The target is a bacterial CTP pyrophosphohydrolase.

Target sequence: MSDIWYMVNVEAAIYKADKWLIIQRGLNEDHAPGMLSLVGGKVENAGIDQNILEKTLVREVREEVLLEIQNLNYLESKSFKTDDGKLVVDIVLTCEHKSGTATPVSKNEVEAVVWMTADEIIACDQVPGYLKETIKRADKIRLSL

Starting minibinder: RVSVERFRAFLALLGSQDDPETRQSLEDLLTRVIESDDPVYRQYKPAAADMLARLLRRARRAR

This is the structural model for those sequences.
């Protein structure tokens, strides 16, 4: 069997009190334009480094929505194939809001932000089913803290 | 592409939230859609204008 290579994507399930940060992806985005999602990005470091998932999320959250986060913990991982055939491992971490006001930085990446409770997310027809399941798990963990 | 109907539903979702960050994000989105010359926004302008008018009516009543 030939070598199989995965792109690693990481996403932040950010909570502040009982609400989770949901973004609308940019309407001009090539992938999933205008869809509701978590903040995230690709792991892009070419060198040897530690805590690369956490470092990537801190950077992406800062760059995309101007937030500082803390208490990053592994929640789940999923694999999938993009429409153009790339293999992806997507890793979700739960994160606590530390400081800052959620603010879209580039309309090409984030069109809007919204803070929603888990119940609001689950009830929202516009939220993809996989994101609803992710938030159910995340909120269960948040409540056990 | 997000349909105009789904875009209106999203604006309503943002407008239903009570936190200042979400409200600011809604105001910024409406302003951007209404004022931008980017063709991607053209179909959404009437929905954005309707929502802005709704928000202005709410602000007058709150005074």
């Amino acid at each position: 069997m030939s070598d199989i290579w995965y792109m690693v994507n990481v996403e932040a399930a950010i909570y502040k009190a009982d609400k989770w940060l949901i973004i609308q992806r940019g309407l001009n985005e090539d992938h999933a334009p205008g869809m509701l999602s978590l903040v995230g990005g690709k792991v892009e470091n070419a060198g040897i480094d530690q805590n690369i998932l956490e470092k990537t999320l801190v950077r992406e959250v800062r760059e995309e929505v101007l937030l500082e986060i803390q208490n990053l913990n592994y929640l789940e991982s999923k694999s999938f194939k993009t429409d153009d055939g790339k293999l992806v491992v997507d890793i979700v971490l739960t994160c606590e809001h530390k400081s800052g006001t959620a603010t879209p930085v580039s309309k090409n990446e984030v069109e809007a932000v919204v803070w929603m409770t888990a119940d609001e997310i689950i009830a929202c027809d516009q939220v993809p089913g996989y994101l609803k399941e992710t938030i159910k798990r995340a909120d269960k963990i948040r409540l056990s803290l | 592409r997000v349909s105009v109907e789904r875009f209106r539903a999203f604006l309503a979702l943002l407008g239903s939230q009570d936190d200042p960050e979400t409200r600011q994000s809604l105001e910024d989105l409406l302003t951007r859609v209404i004022e931008s010359d980017d063709p991607v926004y053209r179909q959404y302008k009437p929905a954005a204008a309707d929502m802005l008018a709704r928000l202005l009516r709410r602000a007058r009543r709150a005074r």

All structures here are predictions, and every effect on binding is computed from them rather than measured.

## Mutant 1: positions 14 and 58

With Leu14Phe and Arg58Glu, the binder is predicted to bind more tightly than the starting design. In its first helix, Leu14 meets only the target's Val114, whereas the larger ring also reaches Gln24, Leu36 and Ala112, partly taking over from binder Phe10. Position 58 makes no lasting contact either way, so better filling of this largely nonpolar patch is the likelier cause. The mutant becomes the working design.

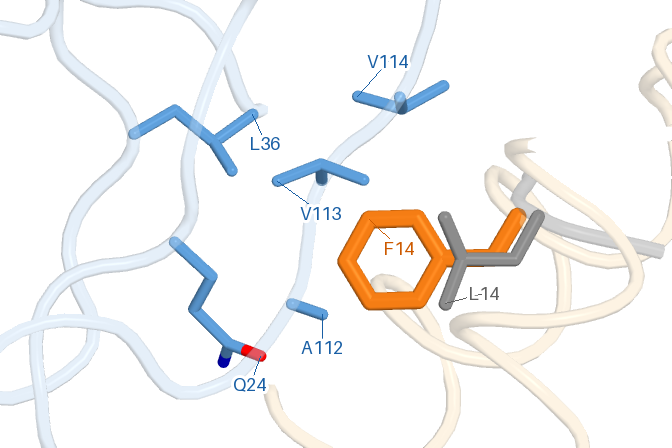
Leu14Phe beside target Gln24, Leu36, Ala112 and Val114, with the old side chain gray, the new one orange and target residues blue. Each close-up shows one of several predicted models, with close polar atoms joined by dashes; a bond that most other predictions lack is treated as absent in the text.

## Mutant 2: positions 25 and 41

Ser25Glu and Tyr41Arg send computed binding sharply down, leaving no reliable complex. Binder Ser25, in the second helix, hydrogen-bonds to the target's Val113 backbone, where a long, charged side chain may not fit. Binder Tyr41, in the third, covers target Leu27 and hydrogen-bonds to Glu111, a double role that arginine may fill poorly. Both swaps are dropped.

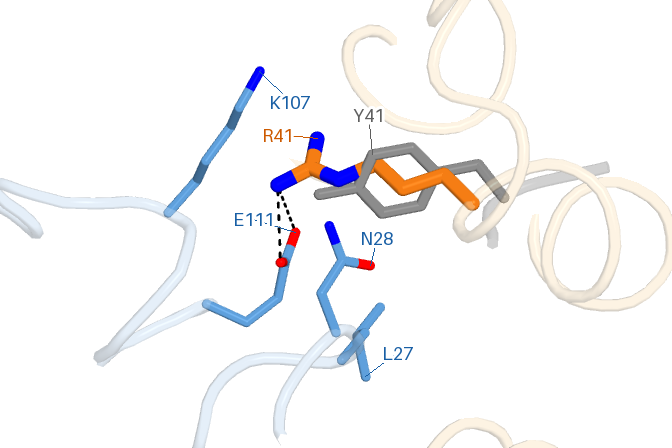
Tyr41Arg with target Leu27, Asn28, Lys107 and Glu111.

## Mutant 3: positions 10 and 18

The mutant carrying Phe10Trp and Asp18Glu is predicted to bind much more weakly. Tryptophan adds target Gln24 and Met35 to the contacts phenylalanine makes, but binder Phe14 loses target Leu36, which suggests crowding. In the binder's loop, Glu18 gives up the salt bridge from Asp18 to target Lys19. Either could be responsible, and neither is kept.

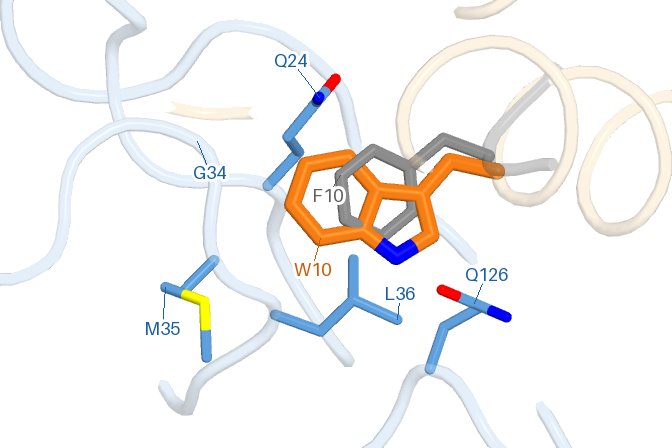
Phe10Trp among target Gln24, Gly34, Met35, Leu36 and Gln126.

## Mutant 4: positions 22, 41 and 44

Computed binding falls steeply with Thr22Ser, Tyr41Arg and Tyr44Glu, and the binder's placement becomes uncertain. Binder Thr22 rests on target Val114 and hydrogen-bonds to the Trp115 backbone; serine retains the hydroxyl but lacks the methyl. The other swaps replace two rings covering target Leu27 with charges, probably a poor match for leucine. The working design stands.

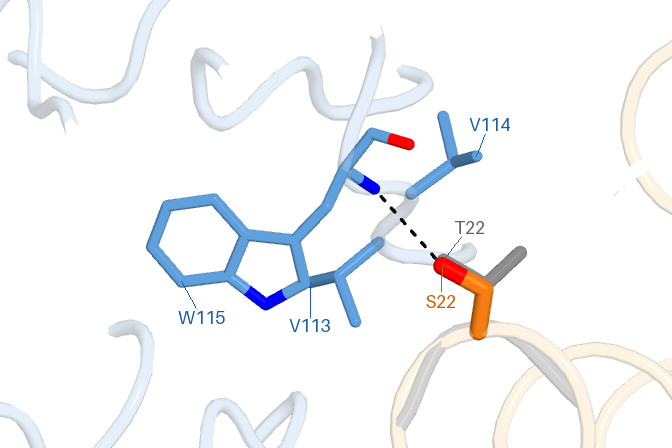
Thr22Ser beside target Val113, Val114 and Trp115.

## Mutant 5: position 10

Phe10Gln alone raises computed binding. The binder's phenylalanine lies against target Gly34, Leu36 and Gln126, while glutamine hydrogen-bonds to Gln24 and the Gly34 backbone. With binder Phe14 already covering the nonpolar surface nearby, this spot seems better served by an amide that satisfies polar groups. Gln10 joins the working design.

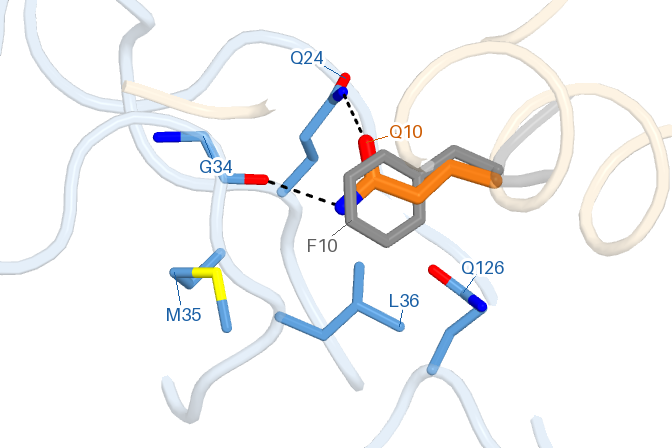
Phe10Gln with target Gln24, Gly34, Leu36 and Gln126.

## Mutant 6: positions 19 and 38

After Asp19Gly and Asp38Met, the binder is predicted to bind far more weakly, with no dependable docking. Both sit in binder loops, where Asp19 leans on target Trp115 and Asp38 only grazes target Asn28. Glycine removes the side chain beside Trp115 and may loosen the loop, though methionine's share of the loss is unknown. Neither swap stays.

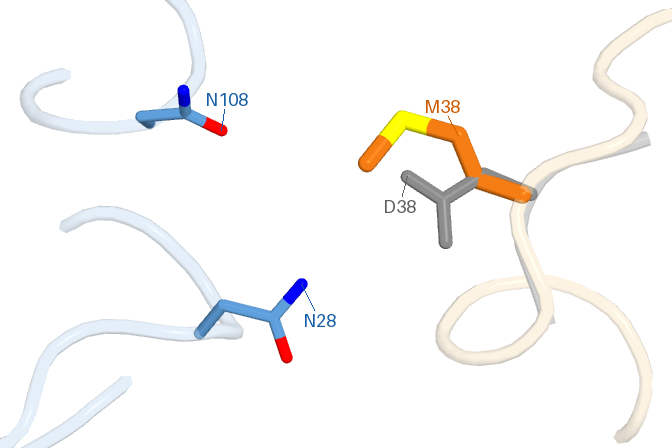
Asp38Met, overlaid on the earlier design's pose, near target Asn28 and Asn108.

## Mutant 7: positions 2 and 38

Val2Ile and Asp38Glu move computed binding up. Near the binder's N-terminus, isoleucine keeps valine's contact with target Gly34 and extends to Leu27. Binder Glu38 forms a salt bridge with target Lys107, which the shorter aspartate does not make. Each added carbon plausibly brings a suitable partner within reach, and both swaps carry forward with the credit undivided.

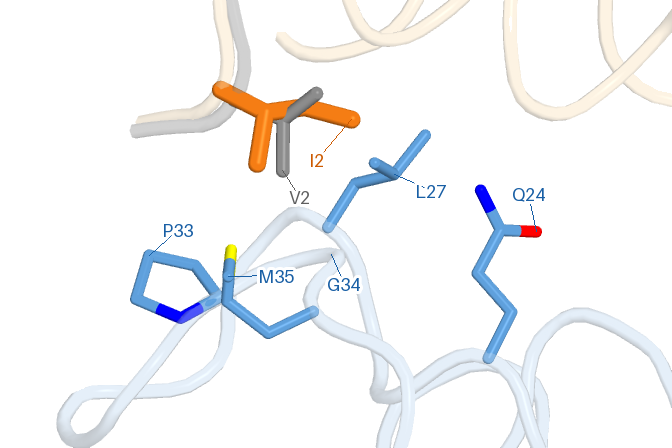
Val2Ile near target Leu27, Pro33 and Gly34.

## Mutant 8: positions 10 and 44

Combining Gln10Ala with Tyr44Phe gives a binder predicted to bind much more weakly. Alanine cannot make glutamine's hydrogen bonds to target Gln24 and Gly34. Binder Phe44 still covers target Leu27, although binder Ile2 slips off it. The missing hydrogen bonds are the clearest explanation, but the tyrosine hydroxyl may matter too. Both swaps are set aside.

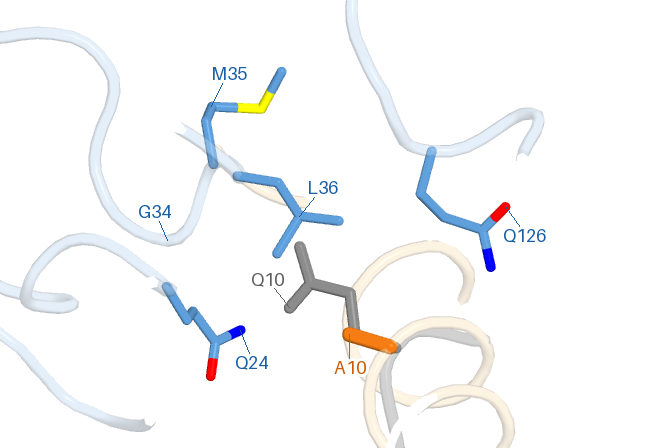
Gln10Ala beside target Gln24, Gly34 and Gln126.

## Mutant 9: positions 13, 38 and 40

Leu13Phe, Glu38Tyr and Val40Tyr bring a large drop in computed binding, and no trustworthy arrangement emerges. In the working design, Leu13 nestles against target Met116 and Cys124, Glu38 pairs with target Lys107, and Val40 meets target Leu27 and Asn28. Three rings may be too bulky here, and tyrosine cannot supply the charge for Lys107. None is retained.

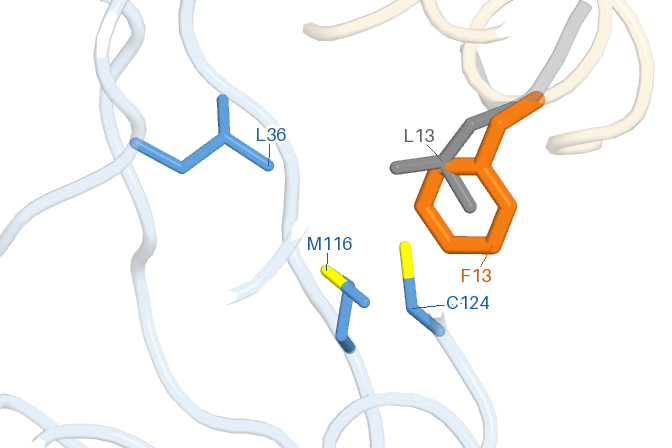
Leu13Phe with target Leu36, Met116 and Cys124.

## Mutant 10: position 40

With Val40Gly, computed binding goes down. Valine in the binder's third helix sits against target Leu27 and Asn28, whereas glycine just brushes Asn28 and also tends to destabilize helices. New contacts from binder Arg1 to the target's Leu27 backbone and from binder Leu29 to target Glu111 apparently fail to compensate. Val40 stays.

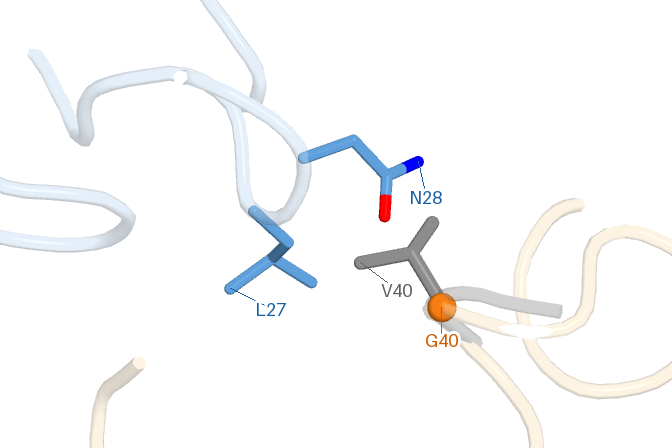
Val40Gly beside target Leu27 and Asn28.

## Mutant 11: positions 7, 19 and 29

A binder with Phe7Ile, Asp19His and Leu29Ser is predicted to bind far more weakly, and its position on the target is unresolved. Binder Phe7 and Leu29 touch the target only lightly, so their contacts explain little; they may instead support the binder's fold. Histidine also replaces the acid lying against target Trp115. The working design is unchanged.

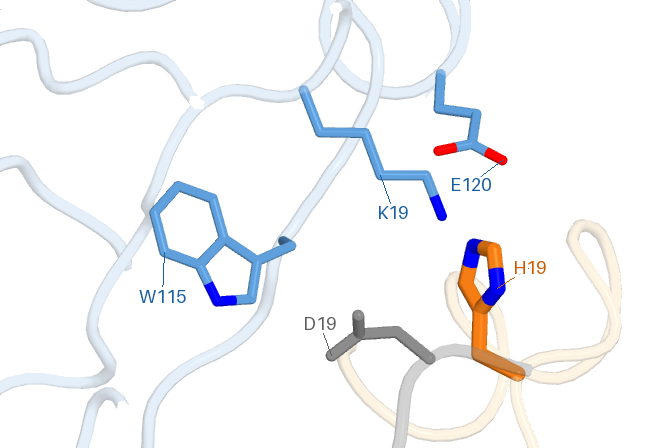
Asp19His, overlaid on the earlier design's pose, with target Lys19, Trp115 and Glu120.

## Mutant 12: positions 1, 6 and 17

Computed binding goes up with Arg1Met, Arg6Leu and Gln17Leu. Binder position 17 moves from target Val114 to Met116 and Glu120, giving the methionine another nonpolar neighbor. In the same loop, the Asp18 backbone and Asp19 side chain gain a hydrogen bond and a salt bridge, respectively, to target Lys19.

The arginines' contacts with target Asn28 and Met35 give way to glancing ones, and binder Phe14 loses target Ala112. The loop therefore looks like the source of the gain, although no swap is isolated. All three enter the working design.

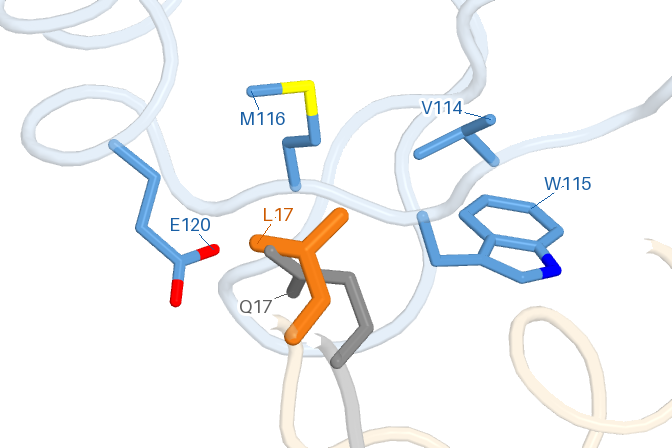
Gln17Leu among target Val114, Trp115, Met116 and Glu120.

## Mutant 13: positions 1, 13 and 44

Met1Gly, Leu13Met and Tyr44Phe lower computed binding greatly, without a convincing bound structure. Binder Met1 has little contact to lose, and the other swaps preserve a nonpolar chain for target Met116 and a ring for target Leu27. The contacts do not explain so large a change, and the swaps are discarded.

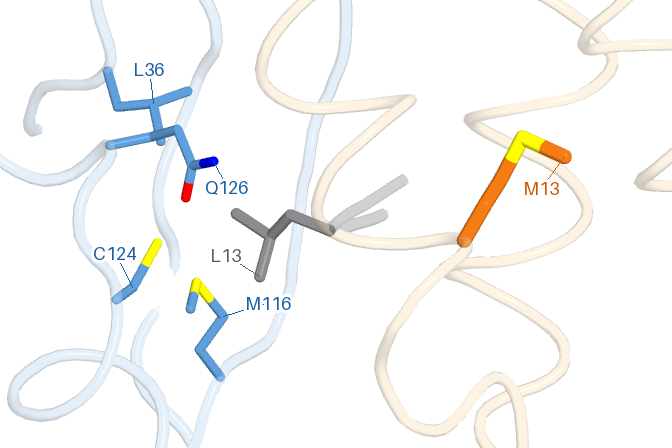
Leu13Met, overlaid on the earlier design's pose, near target Leu36, Met116, Cys124 and Gln126.

## Mutant 14: positions 1 and 21

The pair Met1Tyr and Glu21Tyr is predicted to bind much more weakly, with no settled binding mode. Binder Glu21, in the second helix, forms a salt bridge with target Lys16, hydrogen-bonds to Trp115 and the Ala102 backbone, and lies against Thr101. A neutral ring is unlikely to reproduce that network, making this swap the stronger suspect. Neither goes forward.

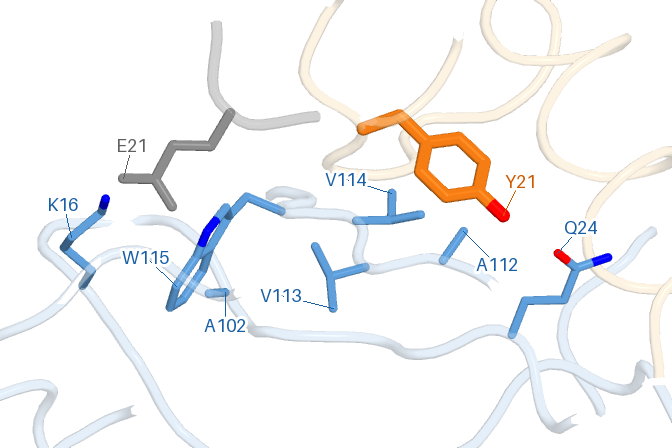
Glu21Tyr, overlaid on the earlier design's pose, with target Lys16, Ala102 and Trp115.

## Mutant 15: positions 13, 14 and 32

With Leu13Val, Phe14Lys and Arg32His, computed binding plunges and the complex cannot be placed reliably. Valine shortens the chain facing target Met116, and lysine puts a charge where a ring covers target Leu36 and Val114. Histidine, mostly neutral, probably cannot sustain binder Arg32's salt bridge to target Glu111. All three are dropped.

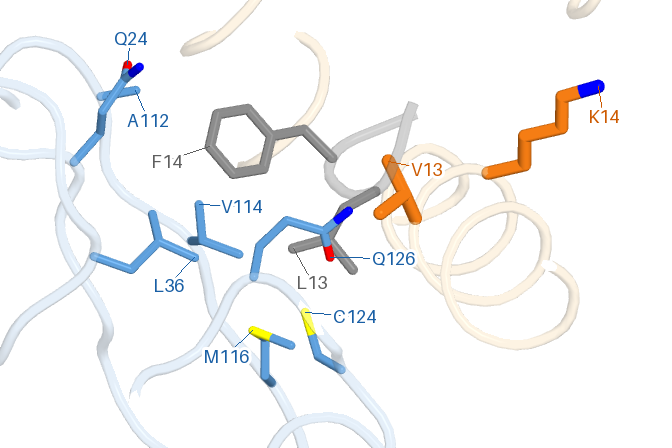
Phe14Lys and Leu13Val, overlaid on the earlier design's pose, near target Leu36, Val114, Met116 and Cys124.

## Mutant 16: position 21

On its own, Glu21Lys is predicted to make the binder bind far more weakly, and no credible complex remains. Lysine would bring a like charge toward target Lys16 and cannot accept a hydrogen bond from target Trp115. This single swap supports reading binder Glu21 as an anchor, and the glutamate stays.

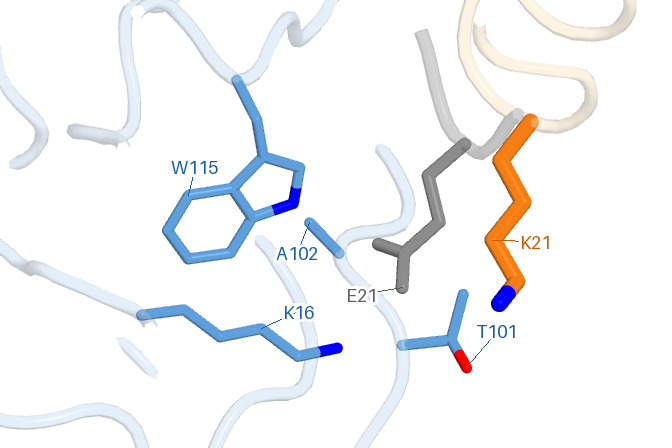
Glu21Lys with target Lys16, Thr101, Ala102 and Trp115.

## Mutant 17: positions 13, 17 and 29

Leu13Val, Leu17Arg and Leu29Phe take computed binding a long way down. Binder Val13 keeps its target partners, Arg17 trades target Met116 for Val114 and a salt bridge to Glu120, and Phe29 settles against target Gln24, Leu27, Glu111 and Ala112. However, binder Asp18 and Asp19 both let go of target Lys19, and Asp19 leaves Trp115. The disturbed loop may outweigh the additions, and the mutant is not kept.

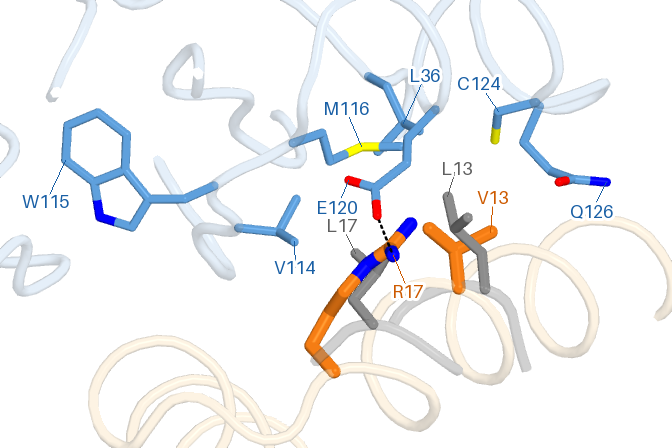
Leu17Arg and Leu13Val with target Val114, Met116, Glu120 and Cys124.

## Mutant 18: positions 6, 29 and 41

The binder is predicted to bind much more weakly with Leu6Ile, Leu29Phe and Tyr41His. Position 6 loses its faint contacts, and Phe29 again makes fuller contact than leucine. Binder His41 scarcely reaches target Leu27 and Glu111 and lacks tyrosine's hydrogen bond. That loss is a plausible cause, though Phe29 may also strain the fit. The working design holds.

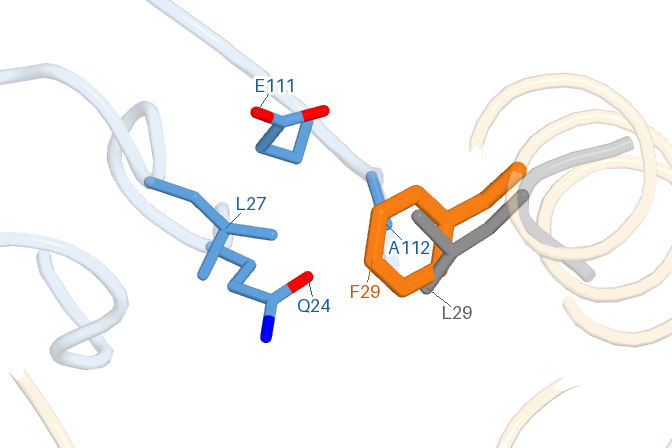
Leu29Phe among target Gln24, Leu27, Glu111 and Ala112.

## Mutant 19: positions 21 and 32

Under Glu21Pro and Arg32Glu, computed binding drops heavily and the binder's location is uncertain. Proline removes the acid paired with target Lys16 and may distort the second helix. Binder Glu32 would relieve a like-charge approach to target Lys107, but create another with Glu111 in place of a salt bridge. Neither swap is adopted.

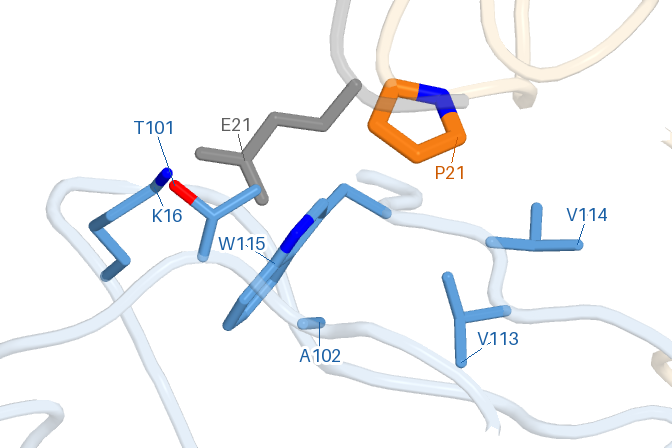
Glu21Pro, overlaid on the earlier design's pose, beside target Lys16, Thr101, Ala102 and Trp115.

## What this target wants

The best design overall is mutant 12, which carries Arg1Met, Val2Ile, Arg6Leu, Phe10Gln, Leu14Phe, Gln17Leu, Asp38Glu and Arg58Glu. It is predicted to bind far more tightly than the start, with a confidently modelled interface.

Final sequence: MISVELFRAQLALFGSLDDPETRQSLEDLLTRVIESDEPVYRQYKPAAADMLARLLREARRAR

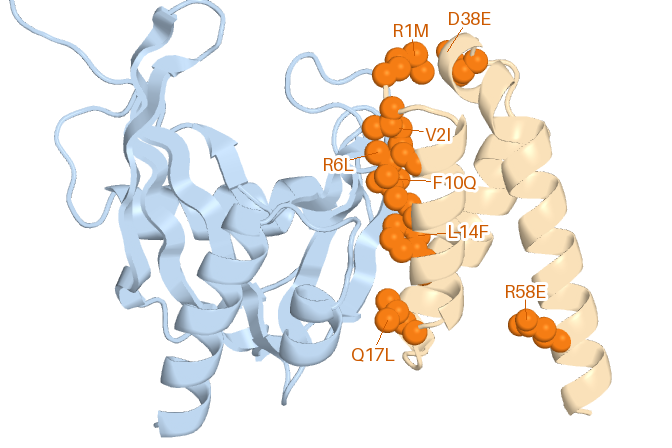
The whole final complex, with the target pale blue, the binder pale orange and side chains that differ from the start as orange spheres.

The predictions favor a binder that covers the target's strand from Glu111 to Met116 and matches the polar groups around it. Single swaps give the firmest evidence: binder position 21 favors glutamate for target Lys16 and Trp115, position 10 glutamine for target Gln24 and Gly34, and position 40 valine over glycine for target Leu27 and Asn28.

Combined swaps suggest the rest. Binder Phe14 suits target Leu36 and Val114, leucines at 13 and 17 suit target Met116, and binder Ile2, Tyr41 and Tyr44 cover target Leu27. Binder Thr22 and Ser25 offer small hydroxyl-bearing side chains to the strand's backbone, Arg32 and Tyr41 hold target Glu111, and the loop at Asp18 and Asp19 engages target Lys19. The salt bridge from binder Glu38 is less certain, as it is not a steady feature of the final complex.

The predictions argue against reversing the charges at binder positions 21 and 32, placing charges on the nonpolar patches, or disturbing the loop at 17 to 19. Bulk alone is also a poor guide, since the mutants with Trp10 or Phe29 gain contacts there yet are predicted to bind much more weakly.